# Designing a nanobody against a Streptomyces helicase associated domain protein

The target, a helicase associated domain protein from Streptomyces: MQLLELFLHRHGRAPTARETLRVDGDTVQIGAWLAKARTKHRADGLPDEHASLVAALFDGDWTNDTAQPVALV

The starting nanobody, numbered sequentially rather than by an antibody scheme: QVQLQESGGGLVQPGGSLRLSCSASGSSLTEVLMGWYRQALGKQRELVANILVSGRTLYIDSVKGRFTISRDNAKNMVYLQMNSLKPEDTAVYFCNALYEDVAEPGDYKYYWGQGTQVTVSS

Predicted structure:
């Protein structure tokens, strides 16, 4: 959650499936994580708490590949 | 090196309030996401709340409406106001920070405090 939130703040868009962040010298697959979360949610397999946290970061349906983050100020 | 120090934990009755504070010292940060996690006995550490430099916040559902995260950028302080406390809020609360390494742009580092105990007795 923190890493996805950070990416959206820095880039103004969702990560693509190949995009990563480096944290403490490790590569974090933030784009792949989001893609898996979207797939799991479409299959009704994502816990409501996780879905609510991710949905709070986007304007509109966060499961669409074209979803935009909420406005950043 | 960033150092984080939590304070404000303690023993409180159900329905009571506590305010946790986290001071950050040690370096100038270009971009800082700060937040609070908690770890109850026998459970994994879980997110409670985050706040970005912009002031944008995020909370887990179980604390929405009861907890408020805020920050004072001039003092490098982050606060967690906890109202309407419940026994299930009993945990060690950790402050954390995530910032971009000035020497290596694009690299981020996590920093953690040592934790402060919050106990809500029933």
């Amino acid at each position: 959650m923190q890493l996805l939130e950070l990416f959206l703040h820095r880039h103004g868009r969702a990560p693509t499936a190949r995009e990563t962040l480096r944290v403490d010298g490790d590569t974090v697959q933030i784009g792949a994580w989001l893609a898996k979360a979207r797939t799991k949610h479409r299959a009704d397999g994502l816990p409501d708490e996780h879905a609510s946290l991710v949905a709070a970061l986007f304007d509109g349906d966060w499961t669409n590949d074209t979803a935009q983050p909420v406005a950043l100020v | 090196q960033v150092q984080l120090q939590e304070s404000g934990g303690g023993l409180v009755q159900p329905g009571g309030s506590l305010r946790l504070s986290c001071s950050a010292s040690g370096s100038s940060l270009t971009e800082v996401l700060m937040g609070w996690y908690r770890q109850a006995l026998g459970k994994q550490r879980e997110l409670v709340a985050n706040i970005l430099v912009s002031g944008r916040t995020l909370y887990i559902d179980s604390v929405k409406g009861r907890f408020t995260i805020s920050r004072d950028n001039a003092k490098n302080m982050v606060y967690l106001q906890m109202n309407s406390l419940k026994p299930e809020d009993t945990a060690v609360y950790f402050c954390n920070a995530l910032y971009e390494d000035v020497a290596e742009p694009g690299d981020y580092k996590y920093y953690w405090g040592q934790g402060t105990q919050v106990t809500v007795s029933s």

Every structure we discuss is predicted, and every verdict on binding is computed from those structures rather than measured.

## 1. Y59E and N96S

We begin with Y59E in CDR2 and N96S in CDR3, a pair predicted to be harmless but no improvement. Originally, binder Y59 grazes target L53, and N96 hydrogen-bonds to target Q2. Serine may be too short for that bond, but the variant cannot be placed reliably, so its tolerance goes unexplained. The starting nanobody remains our working design.

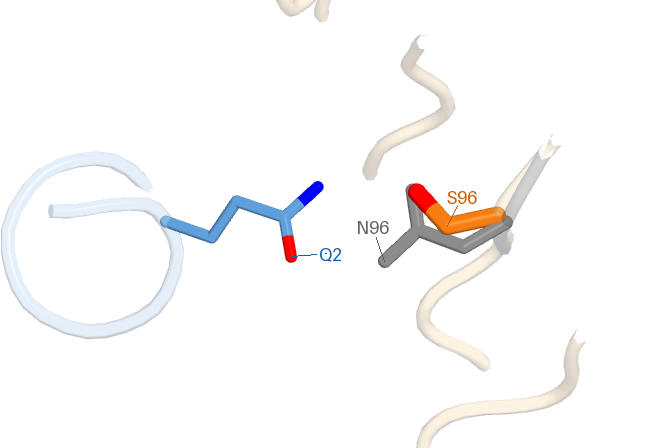
N96S beside target Q2, overlaid on the earlier pose, with the old side chain gray, the new one orange and the target blue. Here and below, any dashes link polar atoms that lie close in one sampled model; the description keeps to bonds found in a majority of the models.

## 2. L58F and Y108N

With L58F in CDR2 and Y108N in CDR3, we expect a weaker binder. In the working design, L58 rests against target L57, while Y108 covers target L6 and L21, hydrogen-bonds to R10, and pairs its backbone with R22 and D24. The new pose is uncertain, but a small, polar asparagine would probably cover those leucines poorly.

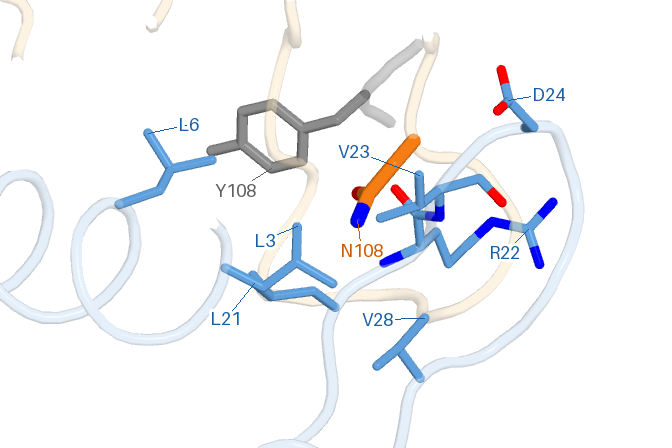
Y108N overlaid on the earlier pose, near target L6, L21, R22 and D24.

## 3. S54T and L98Y

Next come S54T in CDR2 and L98Y in CDR3, together predicted to be helpful. Binder L98 touches target L3 and L6; tyrosine keeps both and extends to Q2 and V23. Binder T54 only brushes target H9 and V73, so the likelier explanation is that the larger ring fills out a mostly hydrophobic patch. We carry both substitutions forward.

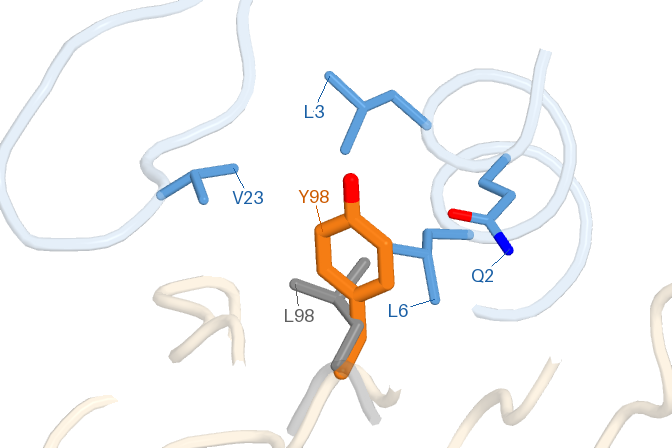
L98Y among target Q2, L3, L6 and V23.

## 4. Y98S and D107Y

Two CDR3 substitutions, Y98S and D107Y, are predicted to be very damaging. We have no trustworthy pose, but we can see what is given up. Serine lacks the ring that spans target Q2, L3, L6 and V23, and tyrosine lacks the charge for the salt bridge from binder D107 to target R22. Either loss could matter.

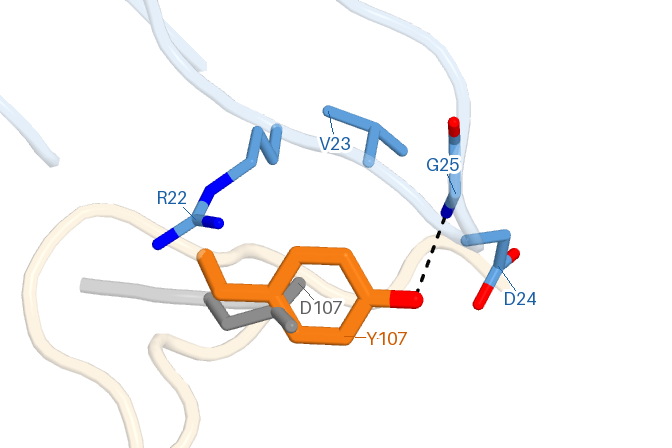
D107Y alongside target R22, V23, D24 and G25.

## 5. L33H and N96Q

Combining L33H in CDR1 with N96Q in CDR3 is expected to give a much weaker binder. Binder L33 lies against target Q2 and L6, and N96 hydrogen-bonds to that same Q2. A polar ring and a longer amide may disturb the fit around this glutamine, although the variant's placement is too uncertain to tell.

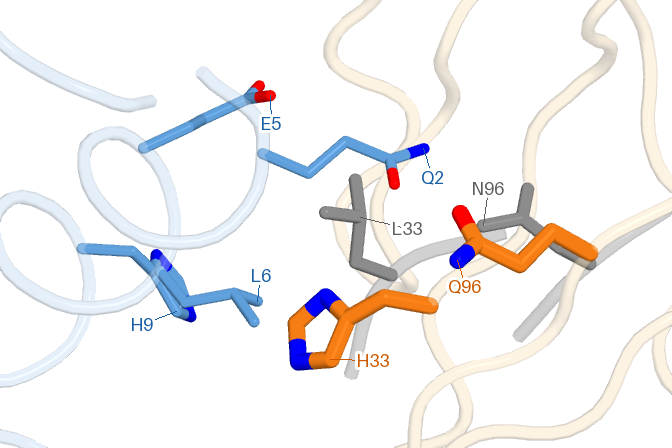
L33H and N96Q with target Q2, E5, L6 and H9.

## 6. G35H and K109N

What about G35H in CDR1 with K109N in CDR3? The pair is predicted to be very harmful. Binder G35 makes only glancing contact with target Q2, as K109 does with target D24. Without a dependable pose, we can only infer that histidine needs room that glycine leaves free for Q2.

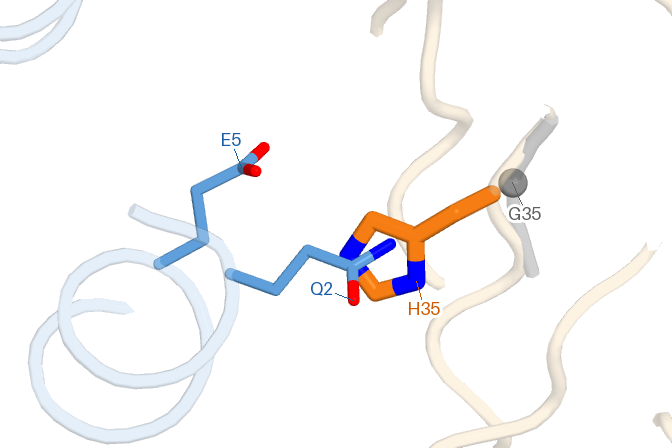
G35H superimposed on the earlier pose, beside target Q2 and E5.

## 7. R56G and Y108L

This variant carries R56G in CDR2 and Y108L in CDR3, and is predicted to be harmful. Glycine gives up arginine's hydrogen bond to the backbone of target A56 and its contact with V70. Binder L108 preserves the backbone pairing with target R22 and D24, but leans on V23 instead of L6. Binder Y37 also loses its bond to target Q2, and new contacts elsewhere apparently fail to compensate.

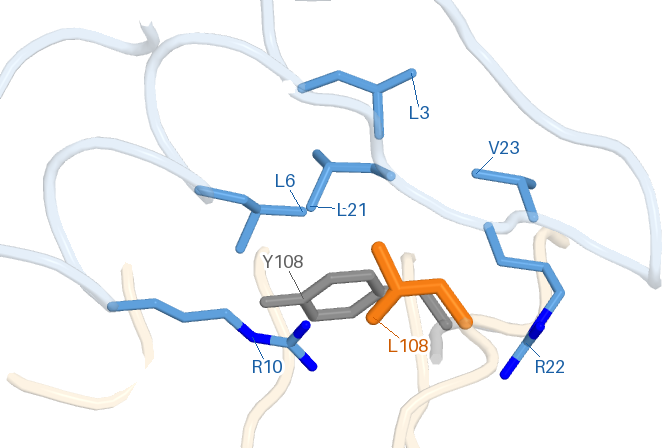
Y108L near target L6, L21, R22 and V23.

## 8. P105Q and D107K

In CDR3, P105Q with D107K is expected to make a far weaker binder. Lysine puts a positive charge where binder D107 forms a salt bridge with target R22, so repulsion is plausible. Binder P105 hardly reaches target R10, but its rigidity may shape the loop. The modelling yields no reliable pose to distinguish these ideas.

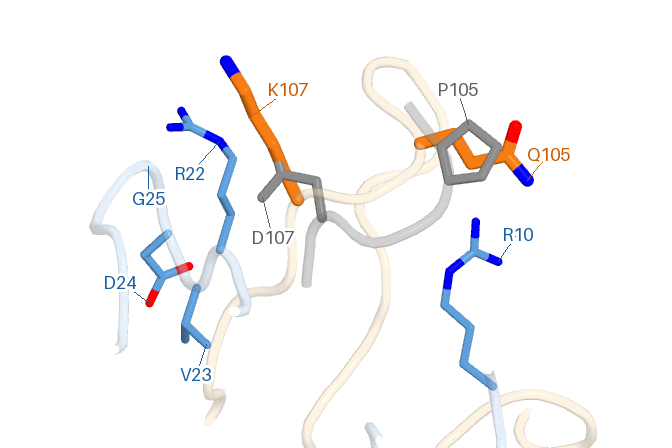
D107K and P105Q overlaid on the earlier pose, with target R10 and R22 through G25.

## 9. E31N, L52N and K109R

Now we change each loop: E31N in CDR1, L52N in CDR2 and K109R in CDR3. The combination is predicted to be advantageous. Where binder L52 merely skims target H9, asparagine settles against target E5 and hydrogen-bonds to it. Nearby, binder V53 gains contact with target H9, and T54 bonds to the backbone of target L72, although binder N50 lets go of target Q2.

Binder position 31 still has no steady contact and 109 remains peripheral, so the amide facing an acidic partner is the likeliest contributor. All three substitutions join the working design.

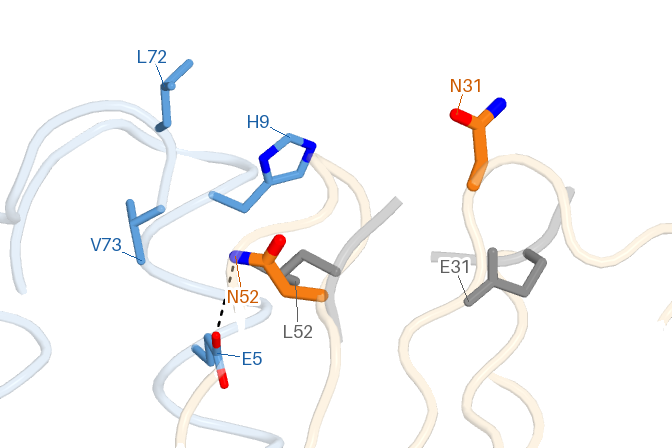
L52N and E31N with target E5, H9, L72 and V73.

## 10. Y59F and Y110L

Replacing two tyrosines, through Y59F in CDR2 and Y110L in CDR3, is expected to give a stronger binder. Binder F59 grazes target L53 just as tyrosine does. Binder L110 retains the backbone hydrogen bond to target D24 but loses the ring's contact with V23. These contacts do not explain the gain. We keep both substitutions.

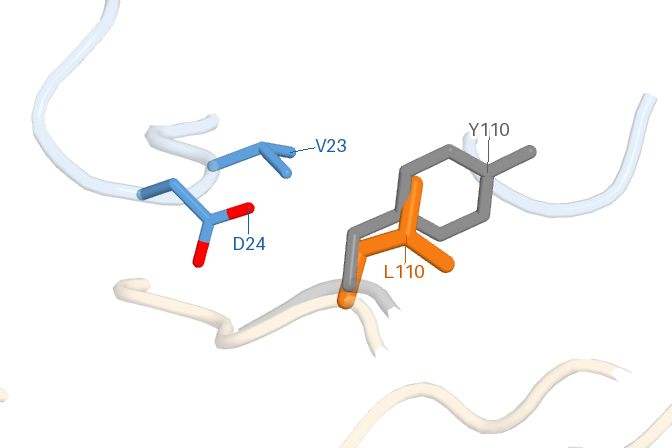
Y110L beside target V23 and D24.

## 11. N52L and L110Y

Restoring two original residues, with N52L and L110Y, is predicted to be very damaging. Binder L52 fits against target E5 and H9, but cannot reproduce asparagine's hydrogen bonds to E5 and the backbone of L72. Binder T54 loses its hold on that leucine too. Since position 110 keeps its backbone bond to target D24, the disrupted CDR2 network looks like the main cost.

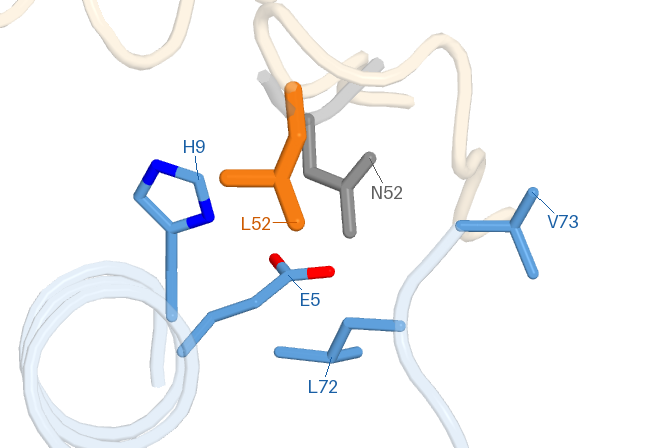
N52L facing target E5, H9, L72 and V73.

## 12. V53D, Y98I and G106Y

From V53D in CDR2, plus Y98I and G106Y in CDR3, we expect a much weaker binder. There are new hydrogen bonds, from binder D53 to target H9 and between the backbones of binder Y106 and target R22. However, isoleucine misses target L3 and V23, and binder N52 and T54 both lose their bonds to target L72. The losses apparently outweigh the additions.

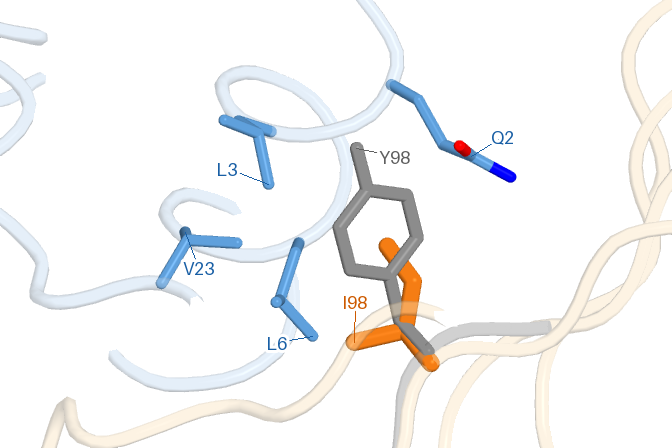
Y98I among target Q2, L3, L6 and V23.

## 13. L33E, N50Y and Y98H

Taken together, L33E, N50Y and Y98H, one in each CDR, are predicted to be very harmful. No convincing pose emerges, so we reason from the working design. Glutamate would bring negative charge near target E5, tyrosine would replace an amide bonded to that same residue, and histidine would offer target L3, L6 and V23 a smaller, more polar ring.

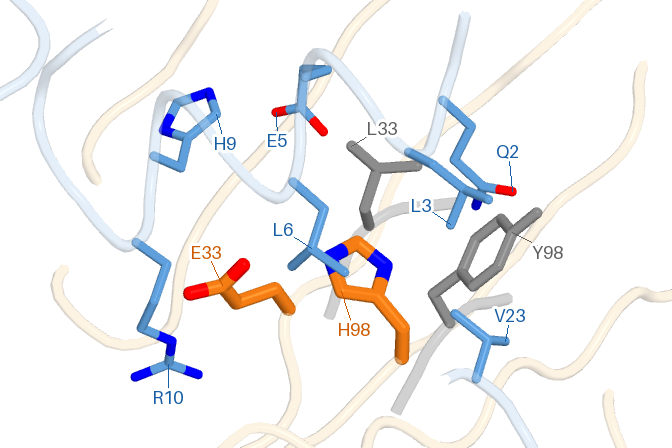
Y98H and L33E with target residues including Q2, E5, L6 and V23.

## 14. N50E and R109Y

Here N50E in CDR2 accompanies R109Y in CDR3, and the result is predicted to be highly damaging. The nanobody adopts a different pose. Binder position 50 leaves target E5 for a hydrogen bond to H9 and a salt bridge with R10, while binder Y109 meets target R22. Repulsion from E5 may drive the move, and a new salt bridge need not mean a better interface.

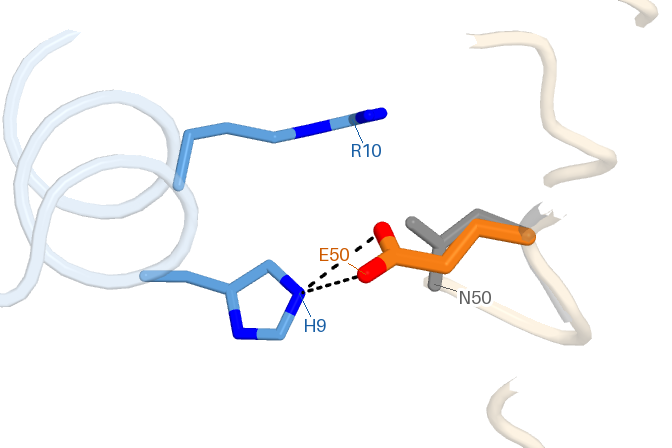
N50E with target H9 and R10, the old binder overlaid on the new pose.

## 15. L33M, N52D and Y108A

A variant with L33M, N52D and Y108A, spanning all the CDRs, is expected to be a far weaker binder. Again the pose changes. Binder M33 touches target M1, Q2 and E5, while D52 abandons target E5 and L72 for Q2. Binder A108 bonds through its backbone to target H50, instead of R22 and D24. An acid near E5 and the missing ring could both unsettle the earlier arrangement.

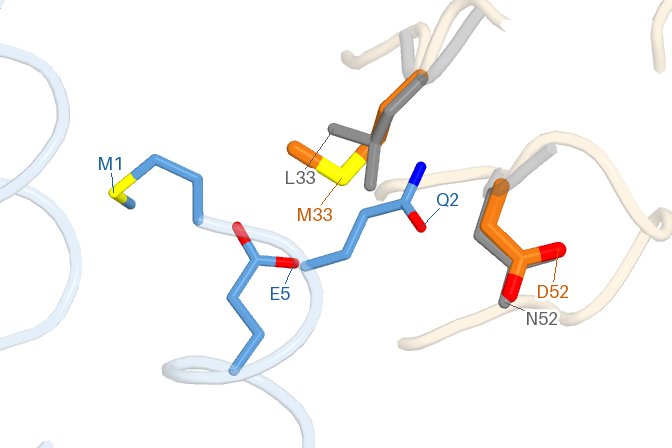
L33M and N52D with target M1, Q2 and E5, the old binder overlaid on the new pose.

## 16. L33K, R56P and D107V

The substitutions L33K, R56P and D107V, again one per loop, are predicted to be very harmful. Lysine does form a salt bridge with target E5 and a hydrogen bond to the backbone of V73. But binder Y37, N50 and N52 lose their bonds to target Q2, E5 and L72, respectively. Proline also drops the contact with target V70, and valine scarcely reaches target R22, so the damage may be spread widely.

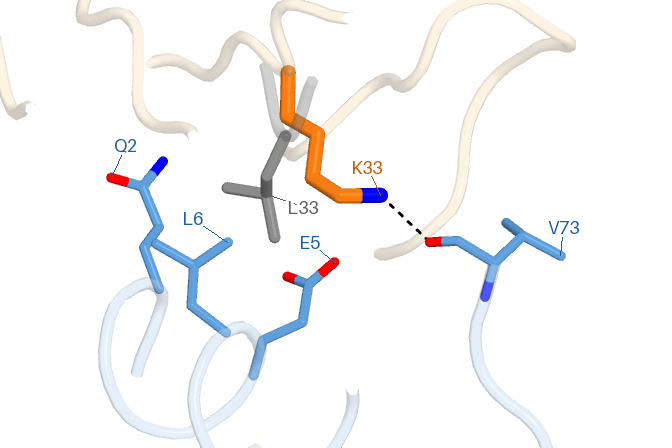
L33K among target Q2, E5, L6 and V73.

## 17. L33F and Y108D

Pair L33F in CDR1 with Y108D in CDR3, and we expect a much weaker binder. Both outgoing residues help cover target L6. Phenylalanine may be too bulky beside target Q2 and E5, and aspartate would put a charge against target L6 and L21. Both are inferences, because the variant's pose is unresolved.

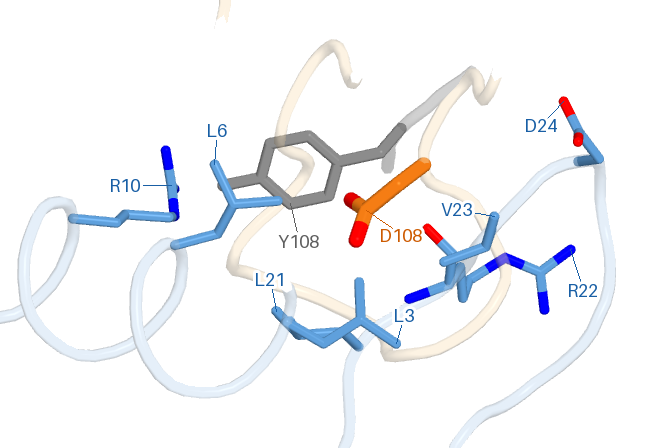
Y108D superimposed on the earlier pose, near target L6, R10, L21 and D24.

## 18. N52M and F59V

Within CDR2, N52M and F59V are predicted to be damaging. Methionine lies against target E5 and V73 but forms neither of asparagine's hydrogen bonds, and binder I60 loses contact with target E49. Binder position 59 still only brushes target L53. As with leucine, hydrophobic contact at position 52 seems a poor exchange for the amide.

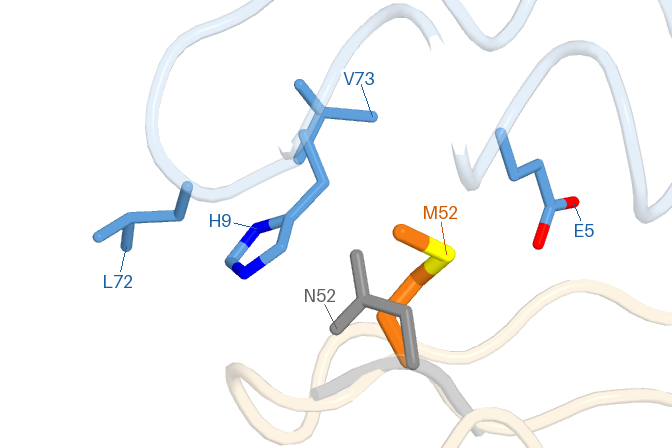
N52M beside target E5, H9, L72 and V73.

## 19. Y98L, D107Y and L110Y

Changing CDR3 with Y98L, D107Y and L110Y is expected to produce a far weaker binder. Binder Y107 hydrogen-bonds to target R22, and Y110 adds contact with target L3 and V23. Meanwhile, binder L98 keeps target Q2 and L3 but no longer reaches L6 or V23. This suggests that rings elsewhere in the loop cannot stand in for Y98.

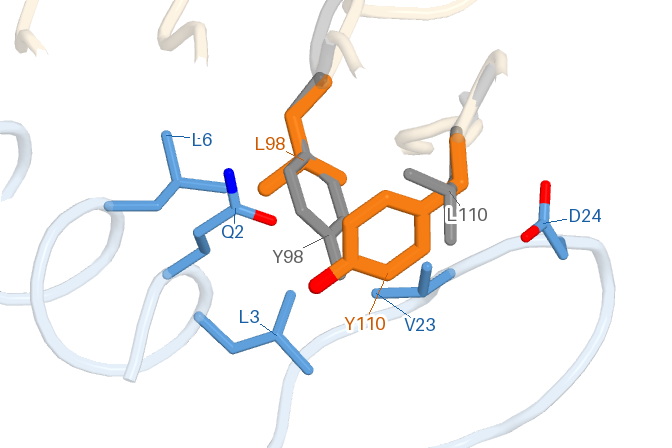
Y98L and L110Y with target Q2, L3, L6, V23 and D24.

## What this target wants from a binder

The best design overall is variant 10: QVQLQESGGGLVQPGGSLRLSCSASGSSLTNVLMGWYRQALGKQRELVANINVTGRTLFIDSVKGRFTISRDNAKNMVYLQMNSLKPEDTAVYFCNAYYEDVAEPGDYRLYWGQGTQVTVSS

It carries E31N, L52N, S54T, Y59F, L98Y, K109R and Y110L. It is expected to be a much stronger binder than the starting nanobody, with moderate confidence in its modelled interface.

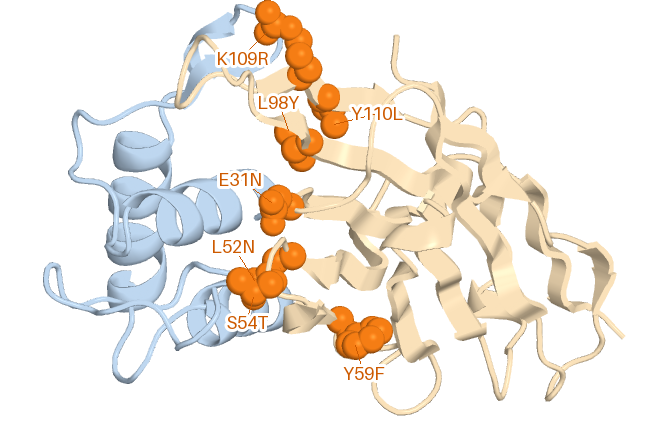
The final complex, with the target pale blue, the binder pale orange and side chains that differ from the start as orange spheres.

Because substitutions always come in groups here, the preferences at individual positions are inferences. In CDR3, the predictions favor aromatic cover for the target's hydrophobic patch: binder Y98 over target L3, L6 and V23, and binder Y108 over target L6 and L21. Backbone bonds from binder positions 108 and 110 hold the target's R22 to D24 stretch, while acidic binder residues E100 and D107 face target R10 and R22.

Around target Q2 and E5, they favor neutral hydrogen-bonding groups. Binder Y37 and N96 serve the glutamine, although N96S is tolerated alongside Y59E, and binder N50 and N52 serve the glutamate. Binder N52 and T54 also hold the backbone of target L72. Nearby, the predictions favor keeping the binder's leucine at 33, glycine at 35 and arginine at 56.

On the binder, they disfavor acids at 50 or 52, hydrophobic replacements at 52, positive charge at 107, and smaller side chains at 98 or 108. Above all, they favor new contacts that preserve the existing pose and its network of hydrogen bonds.